Client: The target is a bifunctional inhibitor/plant lipid transfer protein/seed storage helical domain-containing protein from Panicoideae: MGSARATGVSMFYIFKNIGSPFPPSSSACCQDVRGANVVNVCHDFTDQDKAKIDLWKWAAVTRVCGNALPVGTNCAGYIVH

The starting nanobody, numbered sequentially, is: QVQLVESGGGSVQAGGSLRLSCAASGNISRWLAFGWFRQGPGKEREGVASIFISIRETYYTDSVKGRFTISQDNAKNTIYLQMNSLKPEDTAMYFCAGLRYSGSSYRVSDMTLYWGRGTQVTVSS

The predicted pose of the binder on its target:
Amino acid sequence: MGSARATGVSMFYIFKNIGSPFPPSSSACCQDVRGANVVNVCHDFTDQDKAKIDLWKWAAVTRVCGNALPVGTNCAGYIVH
Amino acid sequence: QVQLVESGGGSVQAGGSLRLSCAASGNISRWLAFGWFRQGPGKEREGVASIFISIRETYYTDSVKGRFTISQDNAKNTIYLQMNSLKPEDTAMYFCAGLRYSGSSYRVSDMTLYWGRGTQVTVSS
């Protein structure tokens, strides 16, 4: 419950065609990301989700927020660098 | 049925002000976030400002900080962009976007990003 909710508002930043504005590290969006199981979020992305979002942006958001996906993580087909 | 409608665009001289409005339809509780985006001629669309409804948090791109303010009127289901100290480089088509959810979770599968049709802002020197 908490981990899925913690990423909800940050999803705005990973949609295609939205550009690349990342949340400030001090933001409430990043507070939620820091408390989330960011690897589990990767497991929840469906093929339909991948058509709407950029997976590299999720990796970037977790990094900016200070809860980076580990290098080498397979995030729904995207390998984190 | 679900739609975003921008208004308030126009032509102003450098240094002037404009206020854009984005009227959102549907149940207000279903909107998670709104953003203003702009696209100049031959340029990529870029984010300008965003507001996160439930956490009441705002974000601005560096080029507009201190000059632009995003705000919300919950009673009117409307998002505003107050643009002050306008510069010729602010000339662009301005779009409202909104993230809306249909479920009880904050998963991408329950979310849809909606876009308005845009309103033109032209700033002359």

Consultant: Every structure and binding outcome here is a computed prediction, not a measurement.

Client: The binder's Tyr106, in CDR3, rests against target Arg5. Would Tyr106 to Phe be predicted to mature affinity?

Consultant: No, it erodes predicted affinity. Phe still meets Arg5, and nearby binder residues even gain polar contacts, so the contacts don't explain the decline.

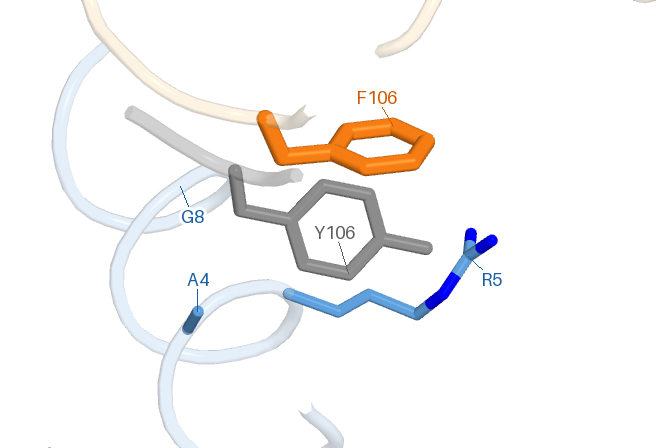
Tyr106 to Phe near target Ala4, Arg5 and Gly8, with the old side chain gray, the new one orange and target residues blue. Only one of the repeated predictions is pictured each time, with dashes for its possible hydrogen bonds; the text follows the consensus of the predictions, so the two can differ.

Client: CDR3's Val108 nestles among target Met11, Phe45, Asp49, Lys52 and Ile53, with a backbone hydrogen bond to Lys52. How does Val108 to Glu compare with the running best?

Consultant: It falls far short in predicted affinity, and no reliable binding arrangement emerges. Burying a carboxylate in a largely greasy pocket, beside the target's acidic Asp49, is probably costly.

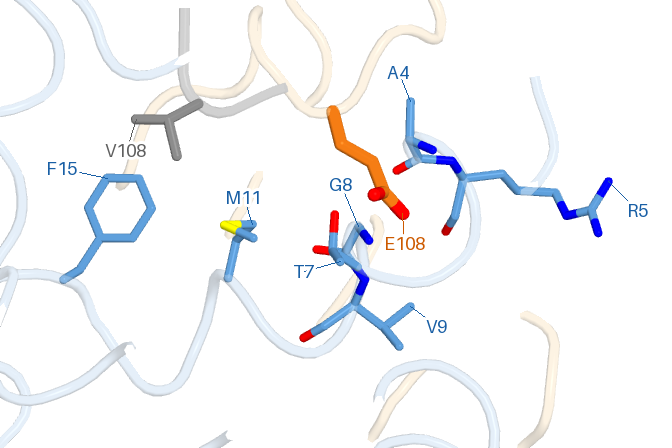
Val108 to Glu, overlaid on the earlier pose, near target Gly8, Met11 and Phe15.

Client: I only have budget for improvements. Does Gly35 to Tyr qualify? This CDR1 glycine just grazes target Phe12.

Consultant: It doesn't; predicted binding goes down, and the binder's placement becomes uncertain. There may be no room for a large ring where glycine has only a hydrogen.

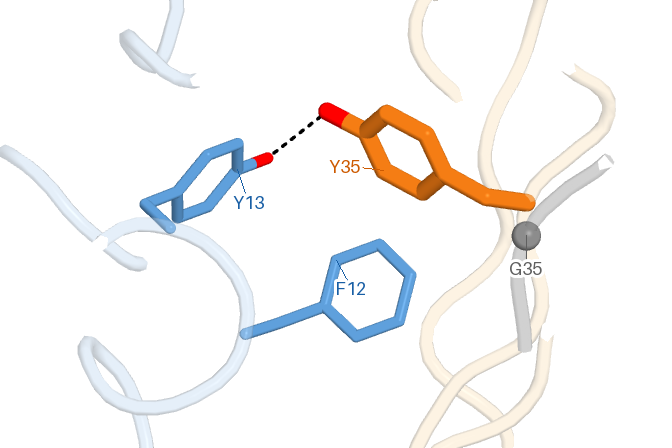
Gly35 to Tyr beside target Phe12 and Tyr13.

Client: In CDR3, Leu99 and Leu113 both contact target Phe12 and Phe15, Leu113 also reaches Ile18, and Tyr106 meets Arg5. Is binding lower or higher after Leu99 to Phe, Tyr106 to Leu and Leu113 to Ile?

Consultant: Lower, by prediction. Phe99 trades target Phe15 for Ile18, Ile113 retains only Phe15, and Leu106 makes no lasting contact. The original leucines may fit this hydrophobic patch better, but no single mutation can be blamed.

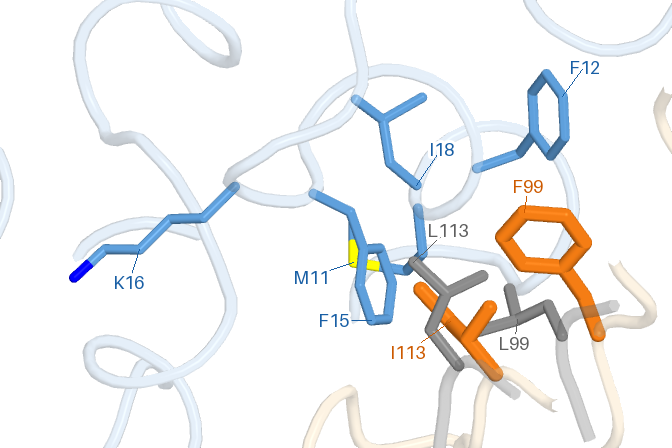
Leu99 to Phe and Leu113 to Ile around target Phe12, Phe15 and Ile18.

Client: Glu57 in CDR2 lies against target Ser27 and Ala28 and hydrogen-bonds to the Ala28 backbone. Would Glu57 to Val count as affinity-maturing?

Consultant: No, predicted affinity erodes sharply, with no dependable model of the complex. Valine's side chain cannot accept a hydrogen bond, so a polar anchor is probably lost.

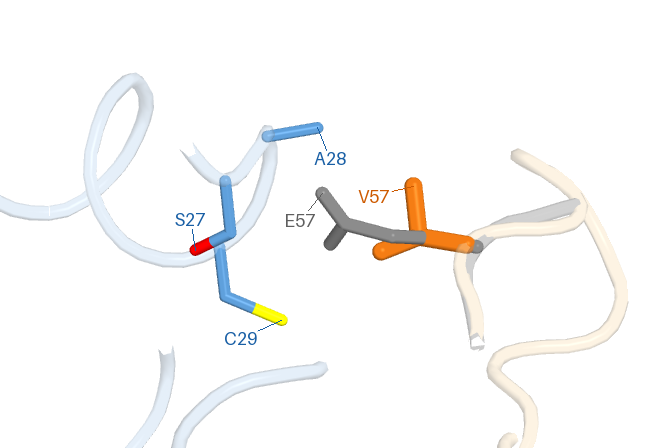
Glu57 to Val, overlaid on the earlier pose, by target Ser27, Ala28 and Cys29.

Client: Binder Phe34 in CDR1 brushes target Phe12, Ser50 in CDR2 brushes Phe12 and Tyr13, and the Ser109 backbone in CDR3 bonds to Asp49. How does combining Phe34 to His, Ser50 to Thr and Ser109 to Ile compare?

Consultant: It closely matches the running best in predicted affinity and isn't kept. His34 has no stable contact, while Thr50 settles against target Phe12. Ile109 touches target Gln48 and bonds to Asp49 and Lys52 through its backbone, which needs no serine side chain. The mutations may be individually neutral or may cancel out.

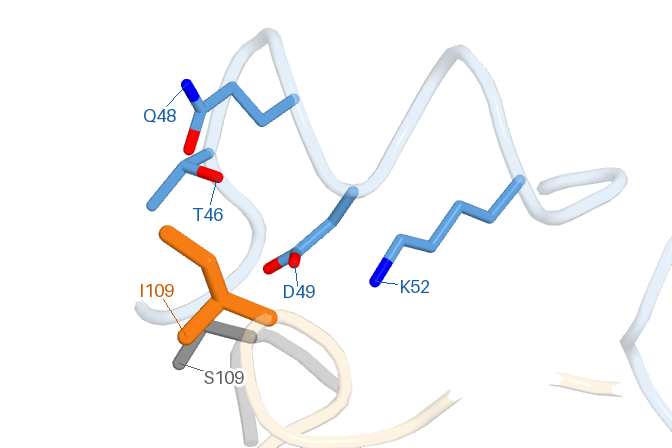
Ser109 to Ile near target Gln48, Asp49 and Lys52.

Client: Does Tyr106 to Asn, replacing the ring that leans on target Arg5, qualify for my budget?

Consultant: It doesn't; predicted binding is flat. Asn only skims target Ala4, Arg5 and Ala6, and binder Val108 loses its bond to Lys52. The contacts don't reveal why this is tolerated when Phe is not.

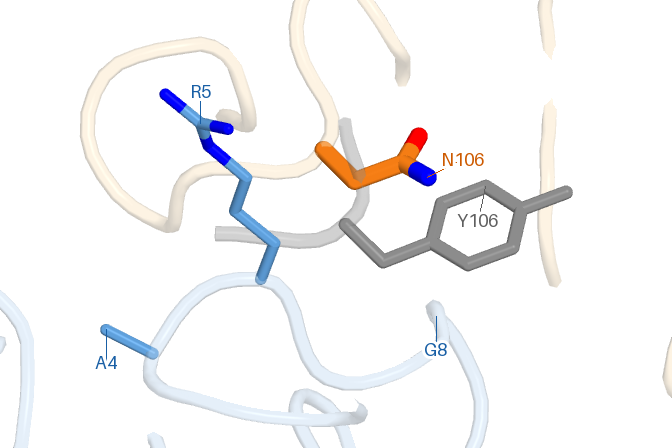
Tyr106 to Asn beside target Ala4, Arg5 and Gly8.

Client: CDR3's Arg107 forms a salt bridge with target Asp44. Is binding lower or higher after Arg107 to Asn?

Consultant: It is predicted to be lower. The short, neutral Asn merely brushes target Ala4. Losing the charge pair probably outweighs a new backbone bond from binder Ser109 to target Lys52.

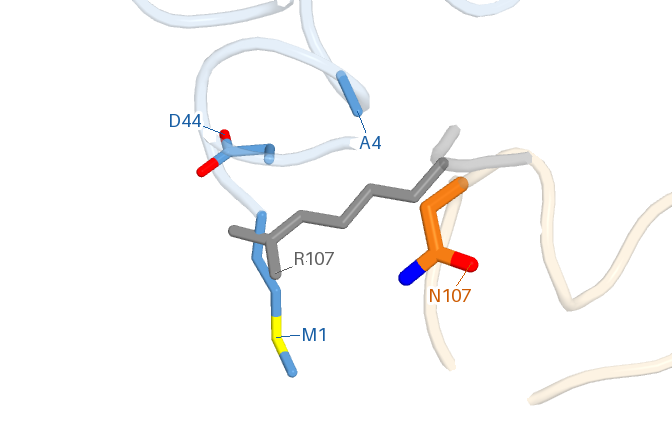
Arg107 to Asn with target Met1, Ala4 and Asp44.

Client: CDR2's Phe52 contacts target Val9, Phe12, Tyr13 and Cys29, while Glu57 holds Ala28 and Tyr106 meets Arg5. Would Phe52 to Ala, Glu57 to Ile and Tyr106 to Trp together mature affinity?

Consultant: No, predicted affinity erodes, and the binder finds no convincing position. Losing Glu57 is a plausible cause, given the valine result, but the other mutations may contribute.

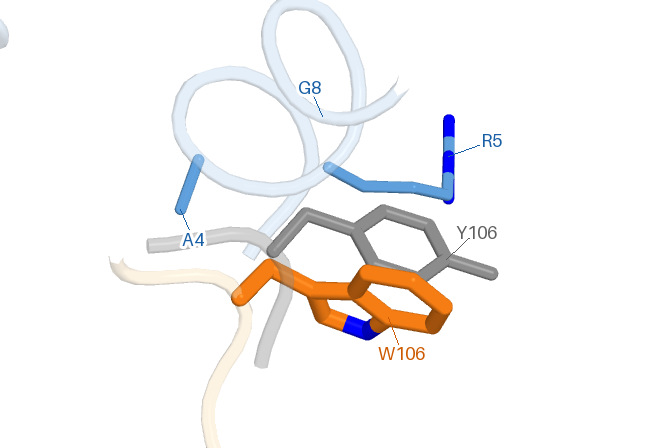
Tyr106 to Trp, overlaid on the earlier pose, near target Ala4, Arg5 and Gly8.

Client: Binder Phe34 and Gly35 lightly touch target Phe12, and Leu99 sits against Phe12 and Phe15. How does a design with Phe34 to Leu, Gly35 to Tyr and Leu99 to Arg compare?

Consultant: Its predicted affinity falls far below the running best, with no trustworthy arrangement. Tyr35 is already unfavorable alone, and putting a charge against the target's aromatic patch may compound the damage.

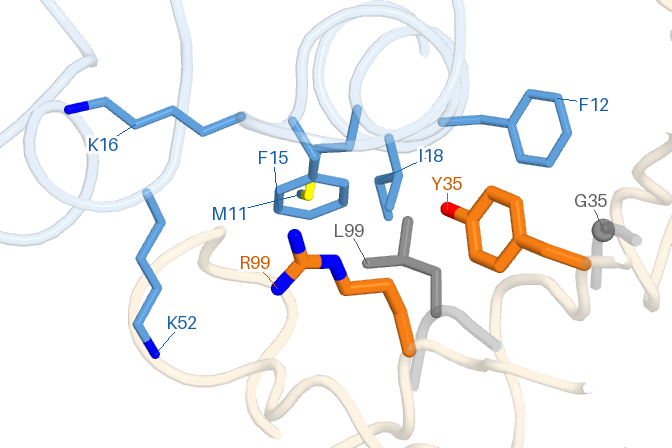
Leu99 to Arg and Gly35 to Tyr near target Met11, Phe12 and Phe15.

Client: Binder Leu113 fits against target Phe12, Phe15 and Ile18. Does Leu113 to Tyr earn a place in my budget?

Consultant: It doesn't; expected binding goes down, and the modelled complex is uncertain. This spot probably suits leucine's shape better than a longer, rigid ring with a polar tip.

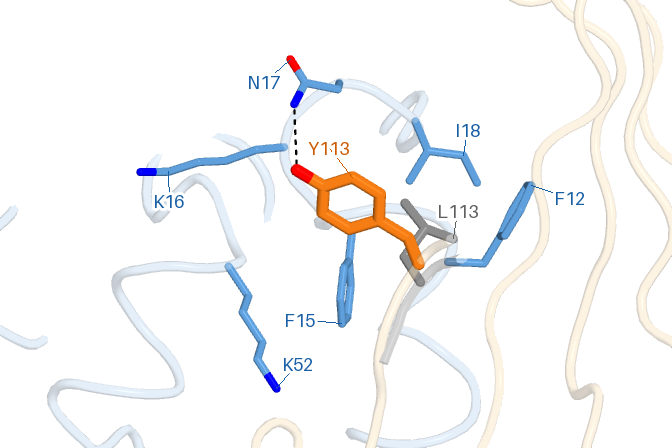
Leu113 to Tyr among target Phe12, Phe15 and Ile18.

Client: CDR1's Ala33 presses on target Phe12. Is binding lower or higher after Ala33 to Gly?

Consultant: Lower, in the prediction. Gly hardly reaches Phe12, and binder Val108 loses its hold on target Ile53 and its bond to Lys52, although framework Arg45 gains a backbone bond to target Gly19. The methyl group probably fills a useful space, and glycine may also loosen the loop.

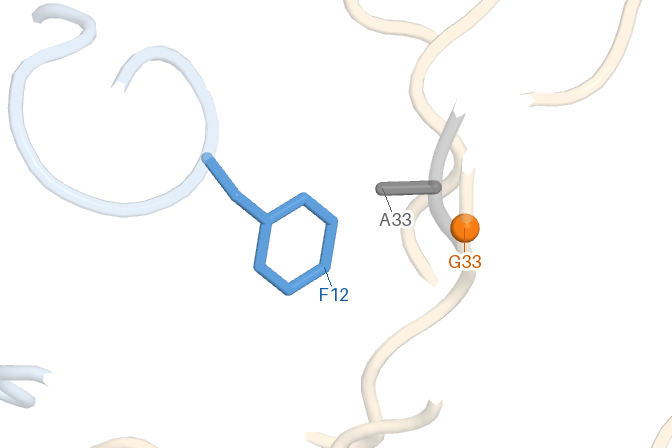
Ala33 to Gly next to target Phe12.

Client: Binder Ser50 skims target Phe12 and Tyr13, CDR2's Ile53 has no lasting contact, and Val108 occupies the pocket by target Met11 and Phe45. Would Ser50 to Val, Ile53 to Thr and Val108 to Ile be affinity-maturing?

Consultant: Yes, predicted affinity matures, and this becomes the running best. Val50 rests on target Phe12, and Ile108 keeps valine's contacts while also reaching Phe15. Thr53 stays clear of the target. Fuller hydrophobic packing is a likely reason, though the credit can't be divided.

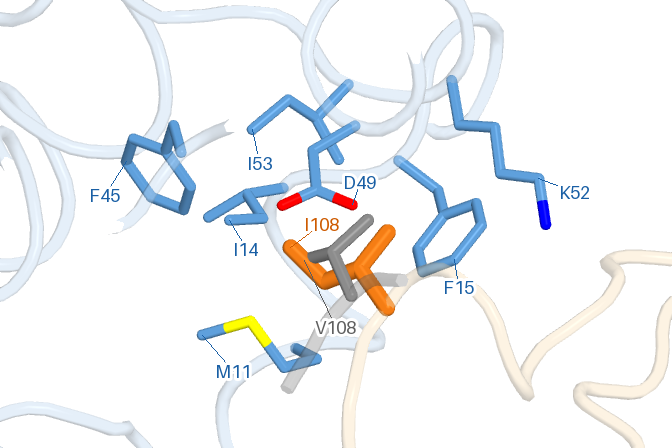
Val108 to Ile among target Met11, Phe15, Phe45, Asp49, Lys52 and Ile53.

Client: In this design, binder Tyr106 only grazes target Thr7. How does Tyr106 to Asn compare now?

Consultant: It falls short of the running best in predicted affinity. Asn contacts target Arg5, but binder Ile108 loses its backbone bond to Lys52. That bond also disappears in the earlier, neutral Asn design, so it isn't a sufficient explanation. The mutation's effect apparently depends on the surrounding sequence.

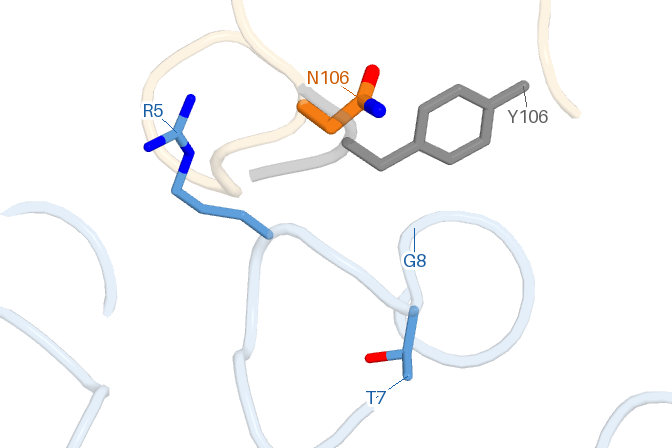
Tyr106 to Asn near target Arg5, Thr7 and Gly8.

Client: Ser54 in CDR2 makes no consistent contact with the target. Does Ser54 to Arg qualify for funding?

Consultant: It qualifies; predicted binding goes up, making this the running best. Arg makes no consistent contact either, so the contacts leave the gain unexplained.

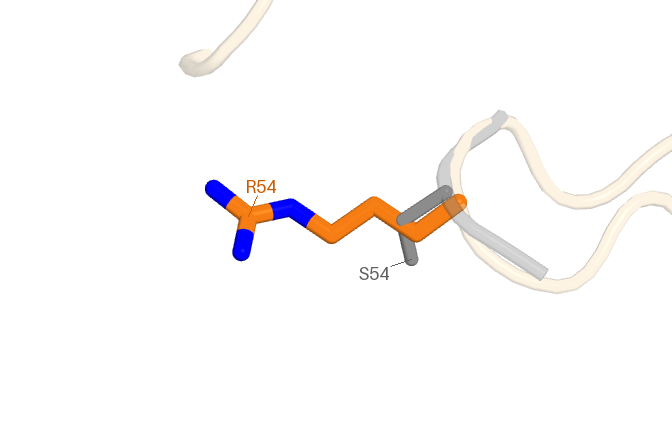
Ser54 to Arg, with no target residue close enough to draw.

Client: Binder Ile108 now contacts target Met11, Phe45, Asp49, Lys52 and Ile53, with its backbone bonded to Lys52. Is binding lower or higher after Ile108 to Thr?

Consultant: Much lower, by prediction. Thr touches target Phe15 but loses Phe45, Ile53 and the backbone bond, and binder Leu113 slips off Phe12. Together with the Glu result, this suggests the pocket needs a nonpolar occupant.

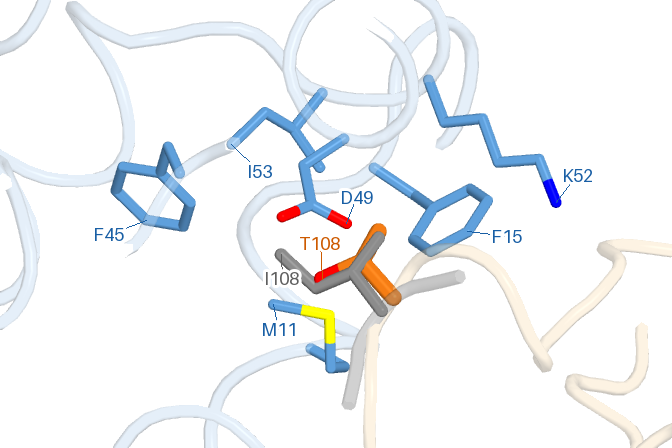
Ile108 to Thr among target Met11, Phe15, Phe45, Lys52 and Ile53.

Client: Binder Phe52 currently lies against target Val9, Phe12 and Tyr13. Would Phe52 to Glu be considered affinity-maturing?

Consultant: Yes, it matures predicted affinity and becomes the running best. Glu retains only Val9, while binder Val50 picks up target Tyr13, and Ile108 regains Phe15 but loses its bond to Lys52. Removing the ring may let neighbors settle differently, though the contacts don't clearly explain the gain. Evidently a well-packed aromatic isn't always needed.

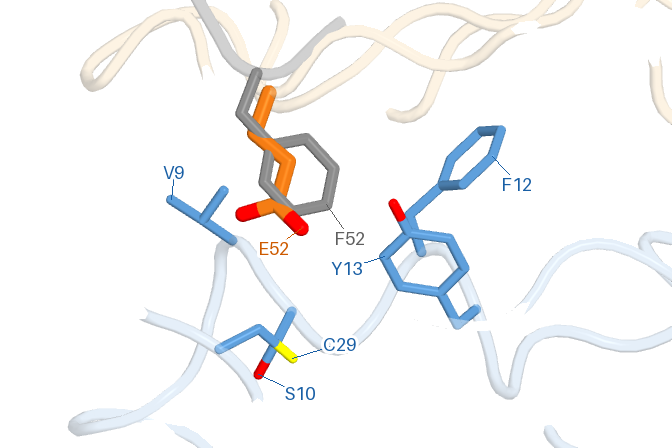
Phe52 to Glu near target Val9, Phe12 and Tyr13.

Client: CDR2's Tyr59 lies along the target loop at Pro21, Phe22 and Pro24. How does Tyr59 to Lys compare with the running best?

Consultant: It falls far short in predicted affinity, and the binder shifts. Lys keeps target Phe22 and Pro24 but loses Pro21, as does framework Phe37. Binder Gly47 also loses its backbone bond to target Ser20, and Val50 leaves Tyr13. Aromatic rings stack well on prolines, and a flexible, charged chain probably cannot provide that support.

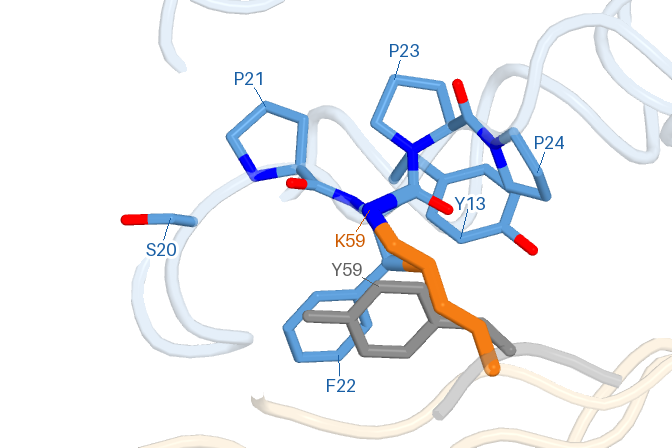
Tyr59 to Lys beside target Pro21, Phe22 and Pro24.

Client: Which design is best overall?

Consultant: The one carrying Ser50 to Val, Phe52 to Glu, Ile53 to Thr, Ser54 to Arg and Val108 to Ile. It is predicted to bind far better than the start, with a confidently modelled interface: QVQLVESGGGSVQAGGSLRLSCAASGNISRWLAFGWFRQGPGKEREGVAVIETRIRETYYTDSVKGRFTISQDNAKNTIYLQMNSLKPEDTAMYFCAGLRYSGSSYRISDMTLYWGRGTQVTVSS

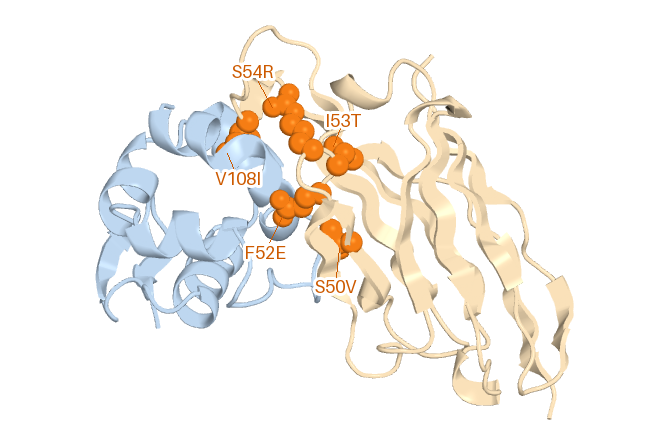
The final complex, with the target pale blue, the binder pale orange and side chains that differ from the start as orange spheres.

Client: What does this target want from a binder?

Consultant: The predictions favor close-fitting, nonpolar cover for target Phe12, on a helix, and Phe15 and Ile18, on the following loop. Binder Ala33, Phe37, Val50, Leu99 and Leu113 supply it. The pocket by target Met11, Phe45 and Ile53 favors a branched hydrophobic residue at binder position 108, Ile in the best design, while the backbones of binder Ser109 and Met111 bond to target Lys52.

Further along the target, the predictions favor binder Tyr59's ring against the prolines and Glu57's hydrogen bond to the Ala28 backbone. They also support keeping binder Tyr106 and Arg107, which both end up against target Arg5, and adopting Glu52 and Arg54, for less certain reasons.

On the binder, they argue against polar or charged residues at 108, tyrosine at 35 or 113, glycine at 33, a hydrophobic replacement for Glu57, and lysine in place of Tyr59.